User: The target is a BrnT family toxin from Pseudomonadota.

Target sequence: MKIEFDPLKNAINFAKHGVYFTKASKLDWDAIVIYEDRRIDYSEARYIGYAPLNIRLYYVIFTVRHDAYRIISLRKANDRELERYEKTVKTVH

Starting minibinder: MEELLDLLFAESEEGKGNVIVVIALWEDENGNPYYRVVVLSKDEKYEEAFEVEDRDLEKFLNKLRKKFKKVEFLFVDPDDDDR

Computed backbone of the complex, before any changes:
Amino acid sequence: MKIEFDPLKNAINFAKHGVYFTKASKLDWDAIVIYEDRRIDYSEARYIGYAPLNIRLYYVIFTVRHDAYRIISLRKANDRELERYEKTVKTVH
Amino acid sequence: MEELLDLLFAESEEGKGNVIVVIALWEDENGNPYYRVVVLSKDEKYEEAFEVEDRDLEKFLNKLRKKFKKVEFLFVDPDDDDR
Repeated sequence: MKIEFDPLKNAINFAKHGVYFTKASKLDWDAIVIYEDRRIDYSEARYIGYAPLNIRLYYVIFTVRHDAYRIISLRKANDRELERYEKTVKTVH
Repeated sequence: MEELLDLLFAESEEGKGNVIVVIALWEDENGNPYYRVVVLSKDEKYEEAFEVEDRDLEKFLNKLRKKFKKVEFLFVDPDDDDR
């Protein structure tokens, strides 16, 4: 699956979070925990994902295109999000 | 800094003189304020990021205004919801 994004949103994301969207290609998408983003009625489905990279958990907002993930936001997960992720993966196994 | 901006301007002949500048306020490990500044060419082909100390921000932005034909500033809050 390819990674794509809006260059302006990428610049905004780096300014806000210190992370470029290109890092999304390095996430462990096989270990991702996904929620549908229902905060706003979007024109297409948006997903909130938690996926690890090395020893760090990342929070990613994305949509799914034909053969790409389109990245909207990317940042390190906070401690509460990490606790939730760990509980979720233990429960599913 | 000036050399990197000159390269950005030279590389972006099609977007000559036009940039979007994204600015966010941060704190370093000691709690001191600084800004993360991303300069993006209008044609979106070139991008460079800078860390600018709080006291230097106005001077830095004024240099950008003098260097580029049109500068669009966008201040973003790192704490705003990502939607």

Model: All structures and binding effects here are model predictions, so experiments might show something different.

User: What does L74F do to the starting binder?

Model: Predicted binding is reduced. On the binder's fourth strand, L74 rests against I12 in a target helix. F74 finds no steady contact, and the binder's L40 also loses the target's L8. The rigid ring probably fits this spot less well than leucine. The starting design remains the reference, the best so far.

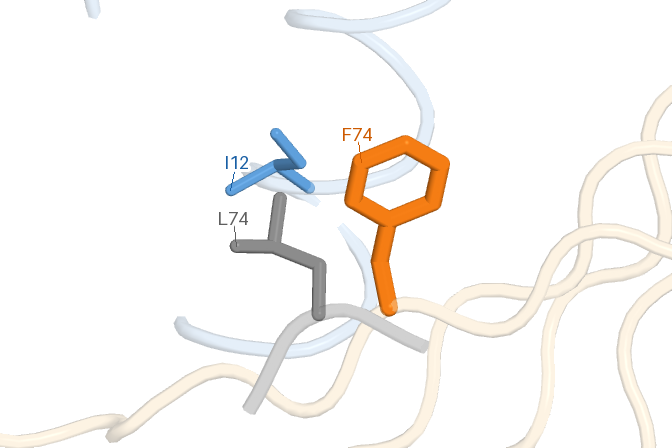
L74F beside the target's I12, with the old side chain gray, the new one orange and target residues blue. Here and below, any dashes link polar atoms that lie close in one sampled model; only those that persist from model to model count as bonds in the text.

User: What about A49D, on the third strand?

Model: This mutation is predicted to stabilize the complex. A49 touches the target's F14. Aspartate keeps that contact and also reaches the target's loop residue Y20, forming a hydrogen bond. That bond plausibly outweighs the contacts that the binder's V22, R36 and V38 lose with the target's A15. This candidate becomes the reference.

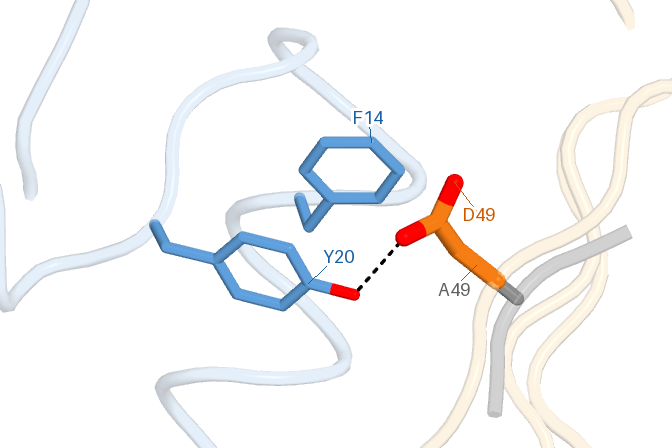
A49D with the target's F14 and Y20.

User: And E44Q, in a binder loop?

Model: Predicted binding is unchanged. E44 lies against the target's P7, close to the like charge of its D6. Glutamine removes that charge pairing and still touches P7, so the repulsion seems to cost little. The reference keeps E44.

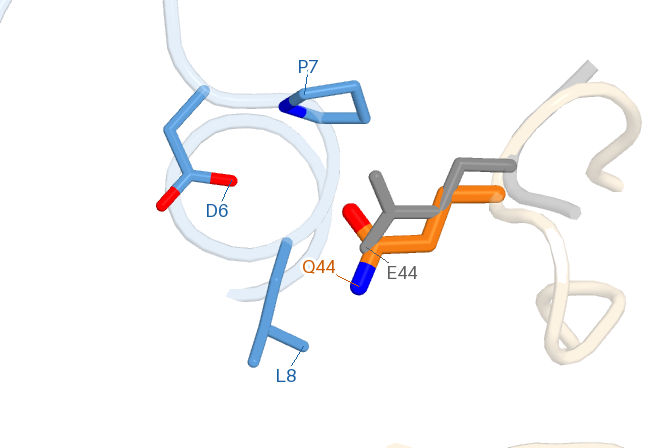
E44Q near the target's D6, P7 and L8.

User: How do V22I and L74N fare together?

Model: The pair is predicted to be damaging and is dropped. On the first strand, I22 keeps valine's contact with the target's I12 and adds A15. However, N74 has no steady partner, and the binder's V76 loses I12 too. A polar amide may suit this hydrophobic patch poorly, though neither mutation is tested alone.

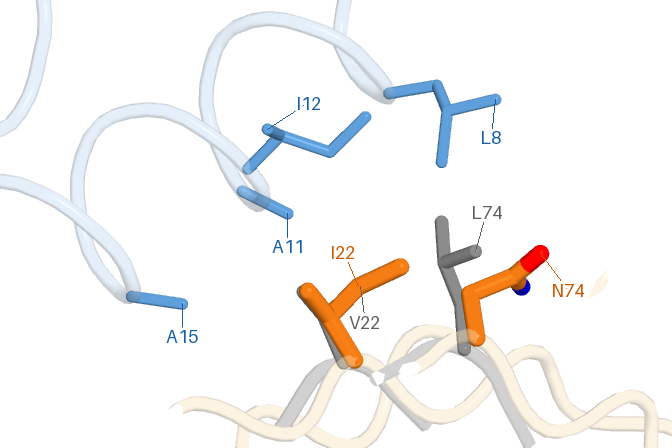
V22I and L74N with the target's L8, A11, I12 and A15.

User: What happens with W26H and R36I?

Model: Predicted binding is improved, and both enter the reference. On the first strand, H26 preserves tryptophan's hydrogen bond to the target's A15 backbone and its contact with K16, while giving up H17 and G18. On the second strand, R36 only grazes the target's F14, A15 and G18, whereas I36 sits against F14 and A15. The binder's V38 also regains A15. Closer hydrophobic packing may help, but this candidate cannot divide the credit.

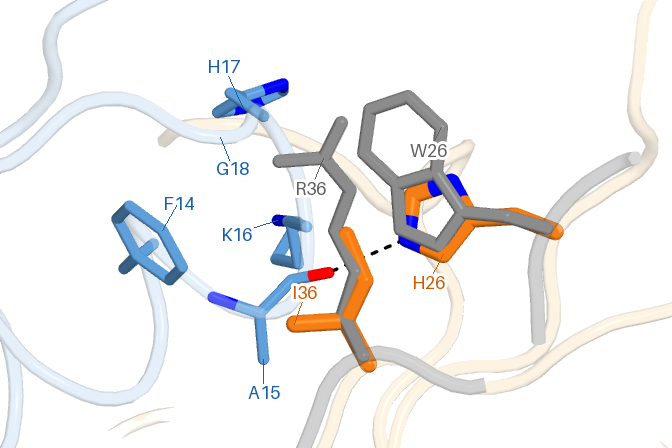
W26H and R36I with the target's F14, A15, K16, H17 and G18.

User: What does L74I do?

Model: It is predicted to be tolerated, with no gain, so L74 stays. Isoleucine touches the target's L8 in place of I12. Trading one aliphatic contact for another suggests that a similarly sized hydrocarbon side chain can serve here.

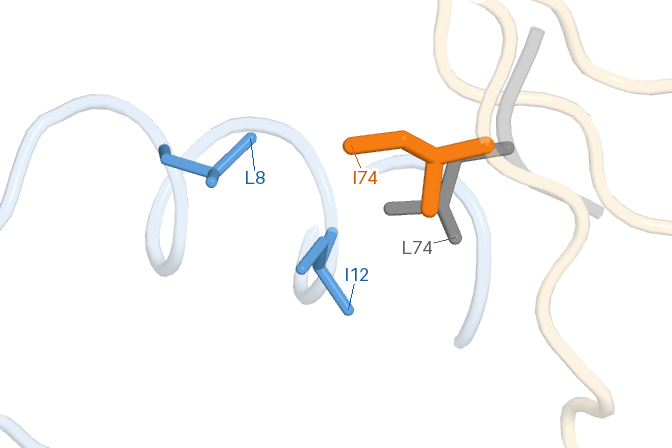
L74I with the target's L8 and I12.

User: Suppose I36R and D49A restore two starting residues.

Model: Predicted binding is unchanged, and the reference stands. A49 retains the target's F14 but loses the hydrogen bond to Y20. R36 keeps isoleucine's contacts with the target's F14 and A15 and now hydrogen bonds to their backbones, which may compensate. This candidate differs from the start only by W26H yet matches the improved reference, suggesting that H26 is useful in itself.

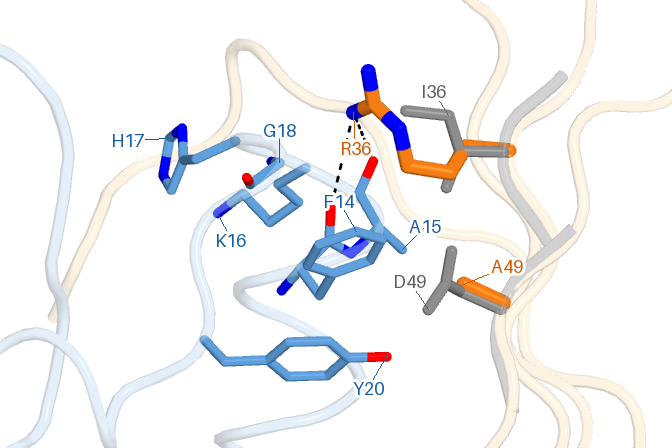
I36R and D49A with the target's F14 through G18 and Y20.

User: What is the effect of A24Q with R83Q?

Model: They are predicted to destabilize the complex severely and are discarded. In the reference, A24 on the first strand meets the target's A15, and the terminal R83 makes a backbone hydrogen bond with the target's R46. The candidate has no reliable pose, so its contacts cannot be read. Glutamine may crowd the spot that alanine fills, but R83Q could also contribute.

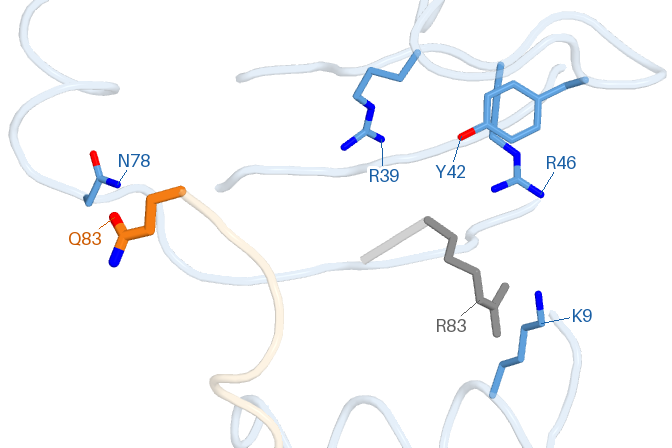
R83Q laid onto the earlier design's pose, with the target's K9, R39, Y42, R46 and N78.

User: How about E44G?

Model: This one is predicted to be advantageous and is carried forward. Glycine removes the charge near the target's D6 and only brushes P7, while the binder's L40 gains contact with P7. Since E44Q removes the same charge without benefit, the gain more likely comes from extra room or loop flexibility that lets L40 settle in.

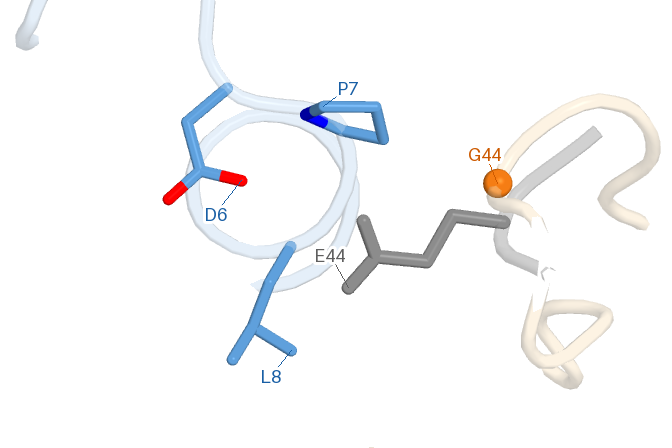
E44G near the target's D6, P7 and L8.

User: And L74H combined with D77T?

Model: Predicted binding is reduced, so neither is kept. H74 gives up the target's I12 and scarcely reaches L8. In the binder's tail loop, T77 skims the target's K16 much as aspartate does. The binder also loses the contacts of L40 with L8 and P78 with K16, plus R83's backbone bond to R46. Histidine is the likelier cause, given the earlier results at 74, but it is not isolated.

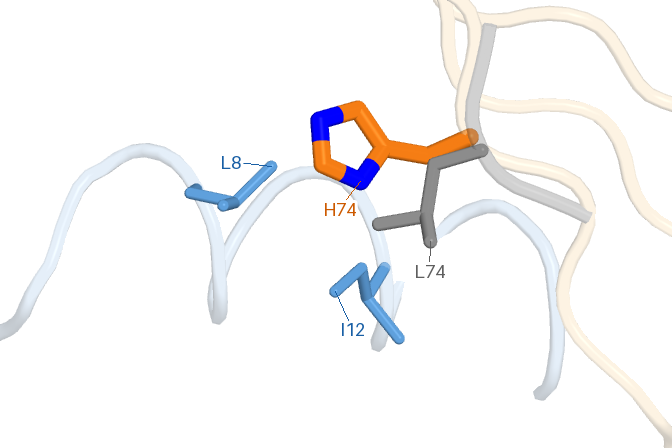
L74H with the target's L8 and I12.

User: What does D80E do in that tail?

Model: It is predicted to be neutral, and D80 stays. Both residues make a backbone hydrogen bond with the target's K16, an interaction that apparently depends little on this side chain's length.

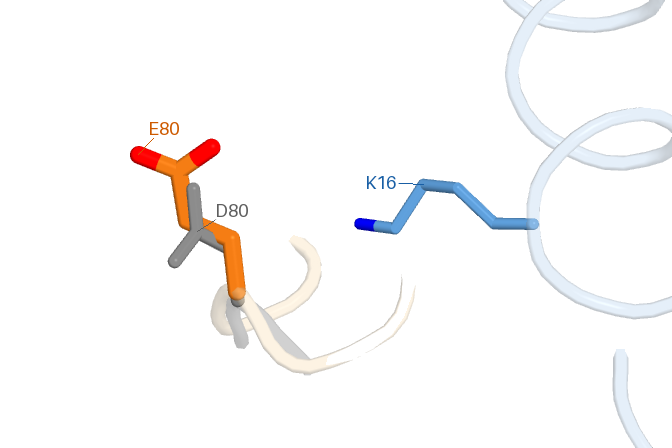
D80E with the target's K16.

User: What about A24I?

Model: Predicted binding is sharply reduced, and A24 is retained. Alanine's contact with the target's A15 gives way to a complex with no dependable pose. Two facing methyl groups let a strand and a helix approach closely, so the likely problem is that isoleucine, though hydrophobic, is too bulky.

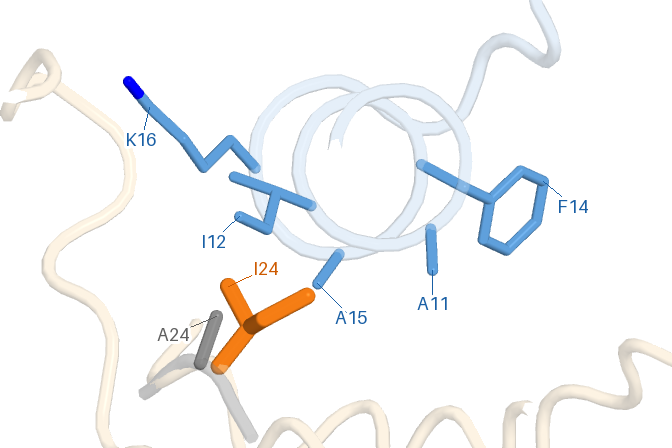
A24I laid onto the earlier design's pose, with the target's A11, I12, F14, A15 and K16.

User: How do E47D and P78A compare with the reference?

Model: Together they are predicted to be tolerated, without earning a place in it. On the third strand, D47 touches the target's Y20 as glutamate does. In the tail, A78 has only a glancing contact with the target's K16, where proline sits against it, and D80 loses its backbone bond to K16. Those tail contacts appear dispensable in this combination.

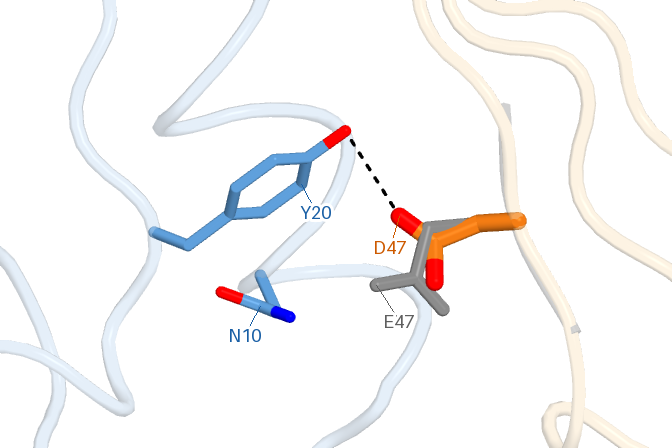
E47D with the target's N10 and Y20.

User: And E47V with D81E?

Model: The pair is predicted to stabilize the complex, giving a new reference. V47 keeps the contact with the target's Y20 using a nonpolar side chain well suited to strands. In the tail, D81 only grazes the target's K16 and R39, whereas the longer E81 forms a salt bridge with R39. The binder's L40 gains the target's A11 as V22 loses it, and R83 gains a backbone hydrogen bond with the target's K9. The salt bridge is a plausible contributor, but either mutation could be responsible.

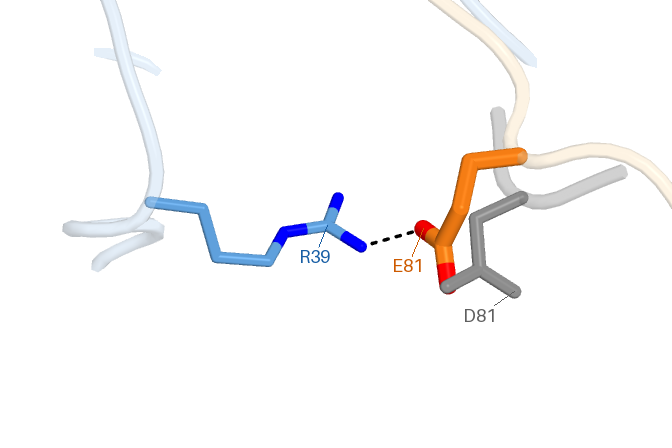
D81E with the target's R39.

User: What happens with A24L and D49A?

Model: They are predicted to be very damaging, and both are dropped. No trustworthy pose emerges to compare with A24's contact with the target's A15, or D49's contacts with F14 and Y20. Alanine at 49 is compatible with a bound pose in earlier designs, while every larger residue tried at 24 comes with loss of the pose, so leucine's bulk is the main suspect.

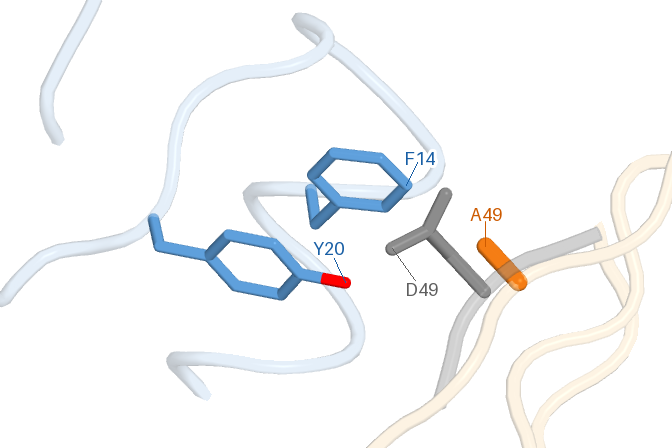
D49A with the target's F14 and Y20.

User: What about L40Y and D49M?

Model: Predicted binding is greatly reduced, leaving the reference in place. On the second strand, Y40 touches the target's P7, L8 and A11 just as leucine does. M49 keeps the target's F14 but loses Y20 and its hydrogen bond, and the binder's I36 and V38 both lose F14. The visible losses point toward position 49, although tyrosine's size may also matter.

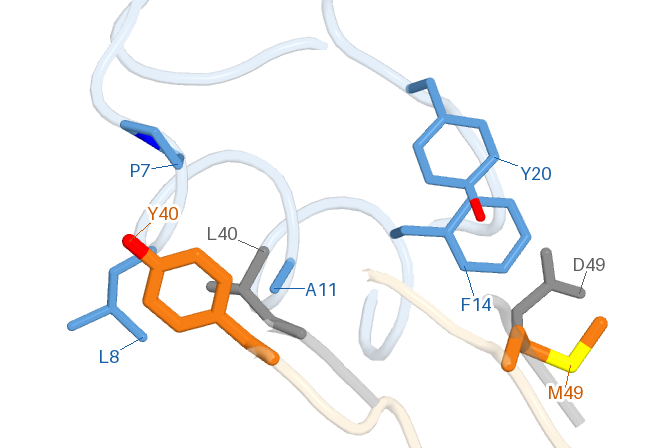
L40Y and D49M with the target's P7, L8, A11, F14 and Y20.

User: What does D49I do alone?

Model: It is predicted to destabilize the complex strongly, so D49 stays. Isoleucine touches the target's F14 and Y20, but its side chain cannot hydrogen bond. The binder's I36 and V38 again lose F14, and L40 loses P7. As alanine also lacks the bond and can be tolerated, the larger hydrophobic group probably does extra harm by disturbing neighboring packing.

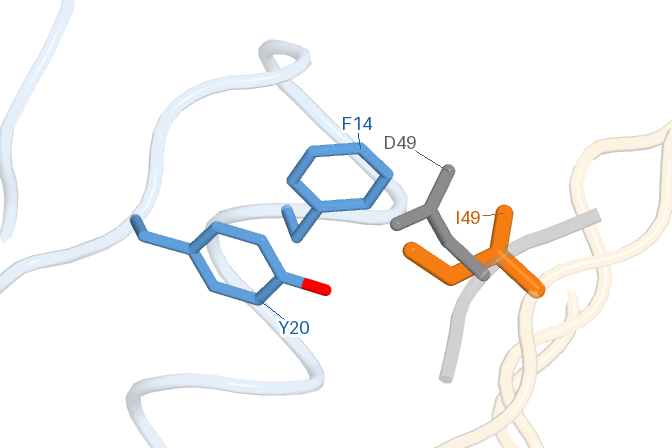
D49I with the target's F14 and Y20.

User: And L40K?

Model: Predicted binding is markedly reduced, and L40 is retained. Leucine covers the target's P7, L8 and A11, whereas lysine makes no steady contact. The pose shifts, with the binder's D49 losing its packing against Y20 and R83 its backbone bond to K9. A charged side chain seems unable to hold this nonpolar patch.

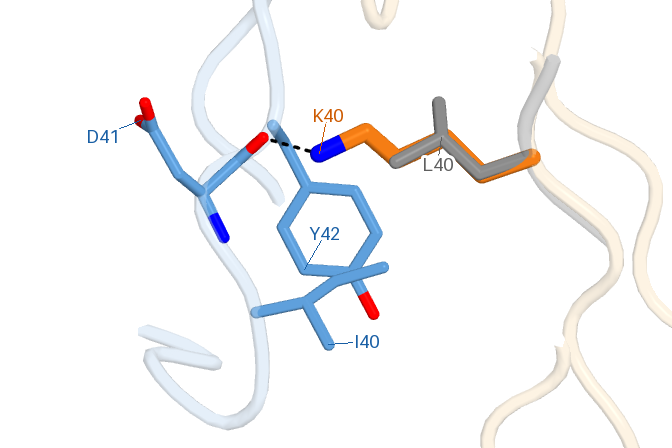
L40K with the old binder laid onto the new pose, near the target's I40, D41 and Y42.

User: Which design is best overall, and what does this target want from a binder?

Model: The best carries W26H, R36I, E44G, E47V, A49D and D81E. Its predicted binding is greatly improved over the start, with a confidently modelled interface.

Final sequence: MEELLDLLFAESEEGKGNVIVVIALHEDENGNPYYIVVVLSKDGKYVEDFEVEDRDLEKFLNKLRKKFKKVEFLFVDPDDEDR

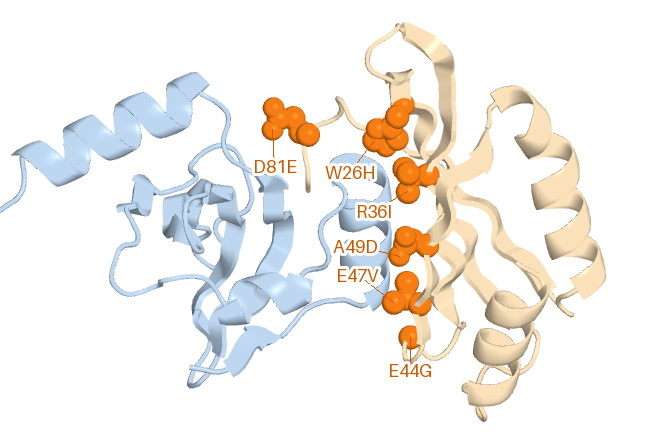
The final complex, with the target pale blue, the binder pale orange and side chains that differ from the start as orange spheres.

The predictions favor a closely fitting, mostly aliphatic sheet against the target's helix. The binder's L40 covers P7, L8 and A11, while V22, L74 and V76 meet I12, and I36 and V38 meet F14 and A15. Position 74 accepts leucine or isoleucine, and position 24, facing A15, favors tiny alanine.

At the edges, the favored design bonds H26 to the target's A15 backbone and D49 to Y20, with V47 alongside and glycine at loop position 44. Its acidic tail pairs E81 with the target's R39 and D82 with K16. D82 also hydrogen bonds to H17 and S73, though it is never varied.

The predictions argue against bulk at binder position 24, lysine at 40, large hydrophobic residues at 49, and aromatic or probably polar residues at 74.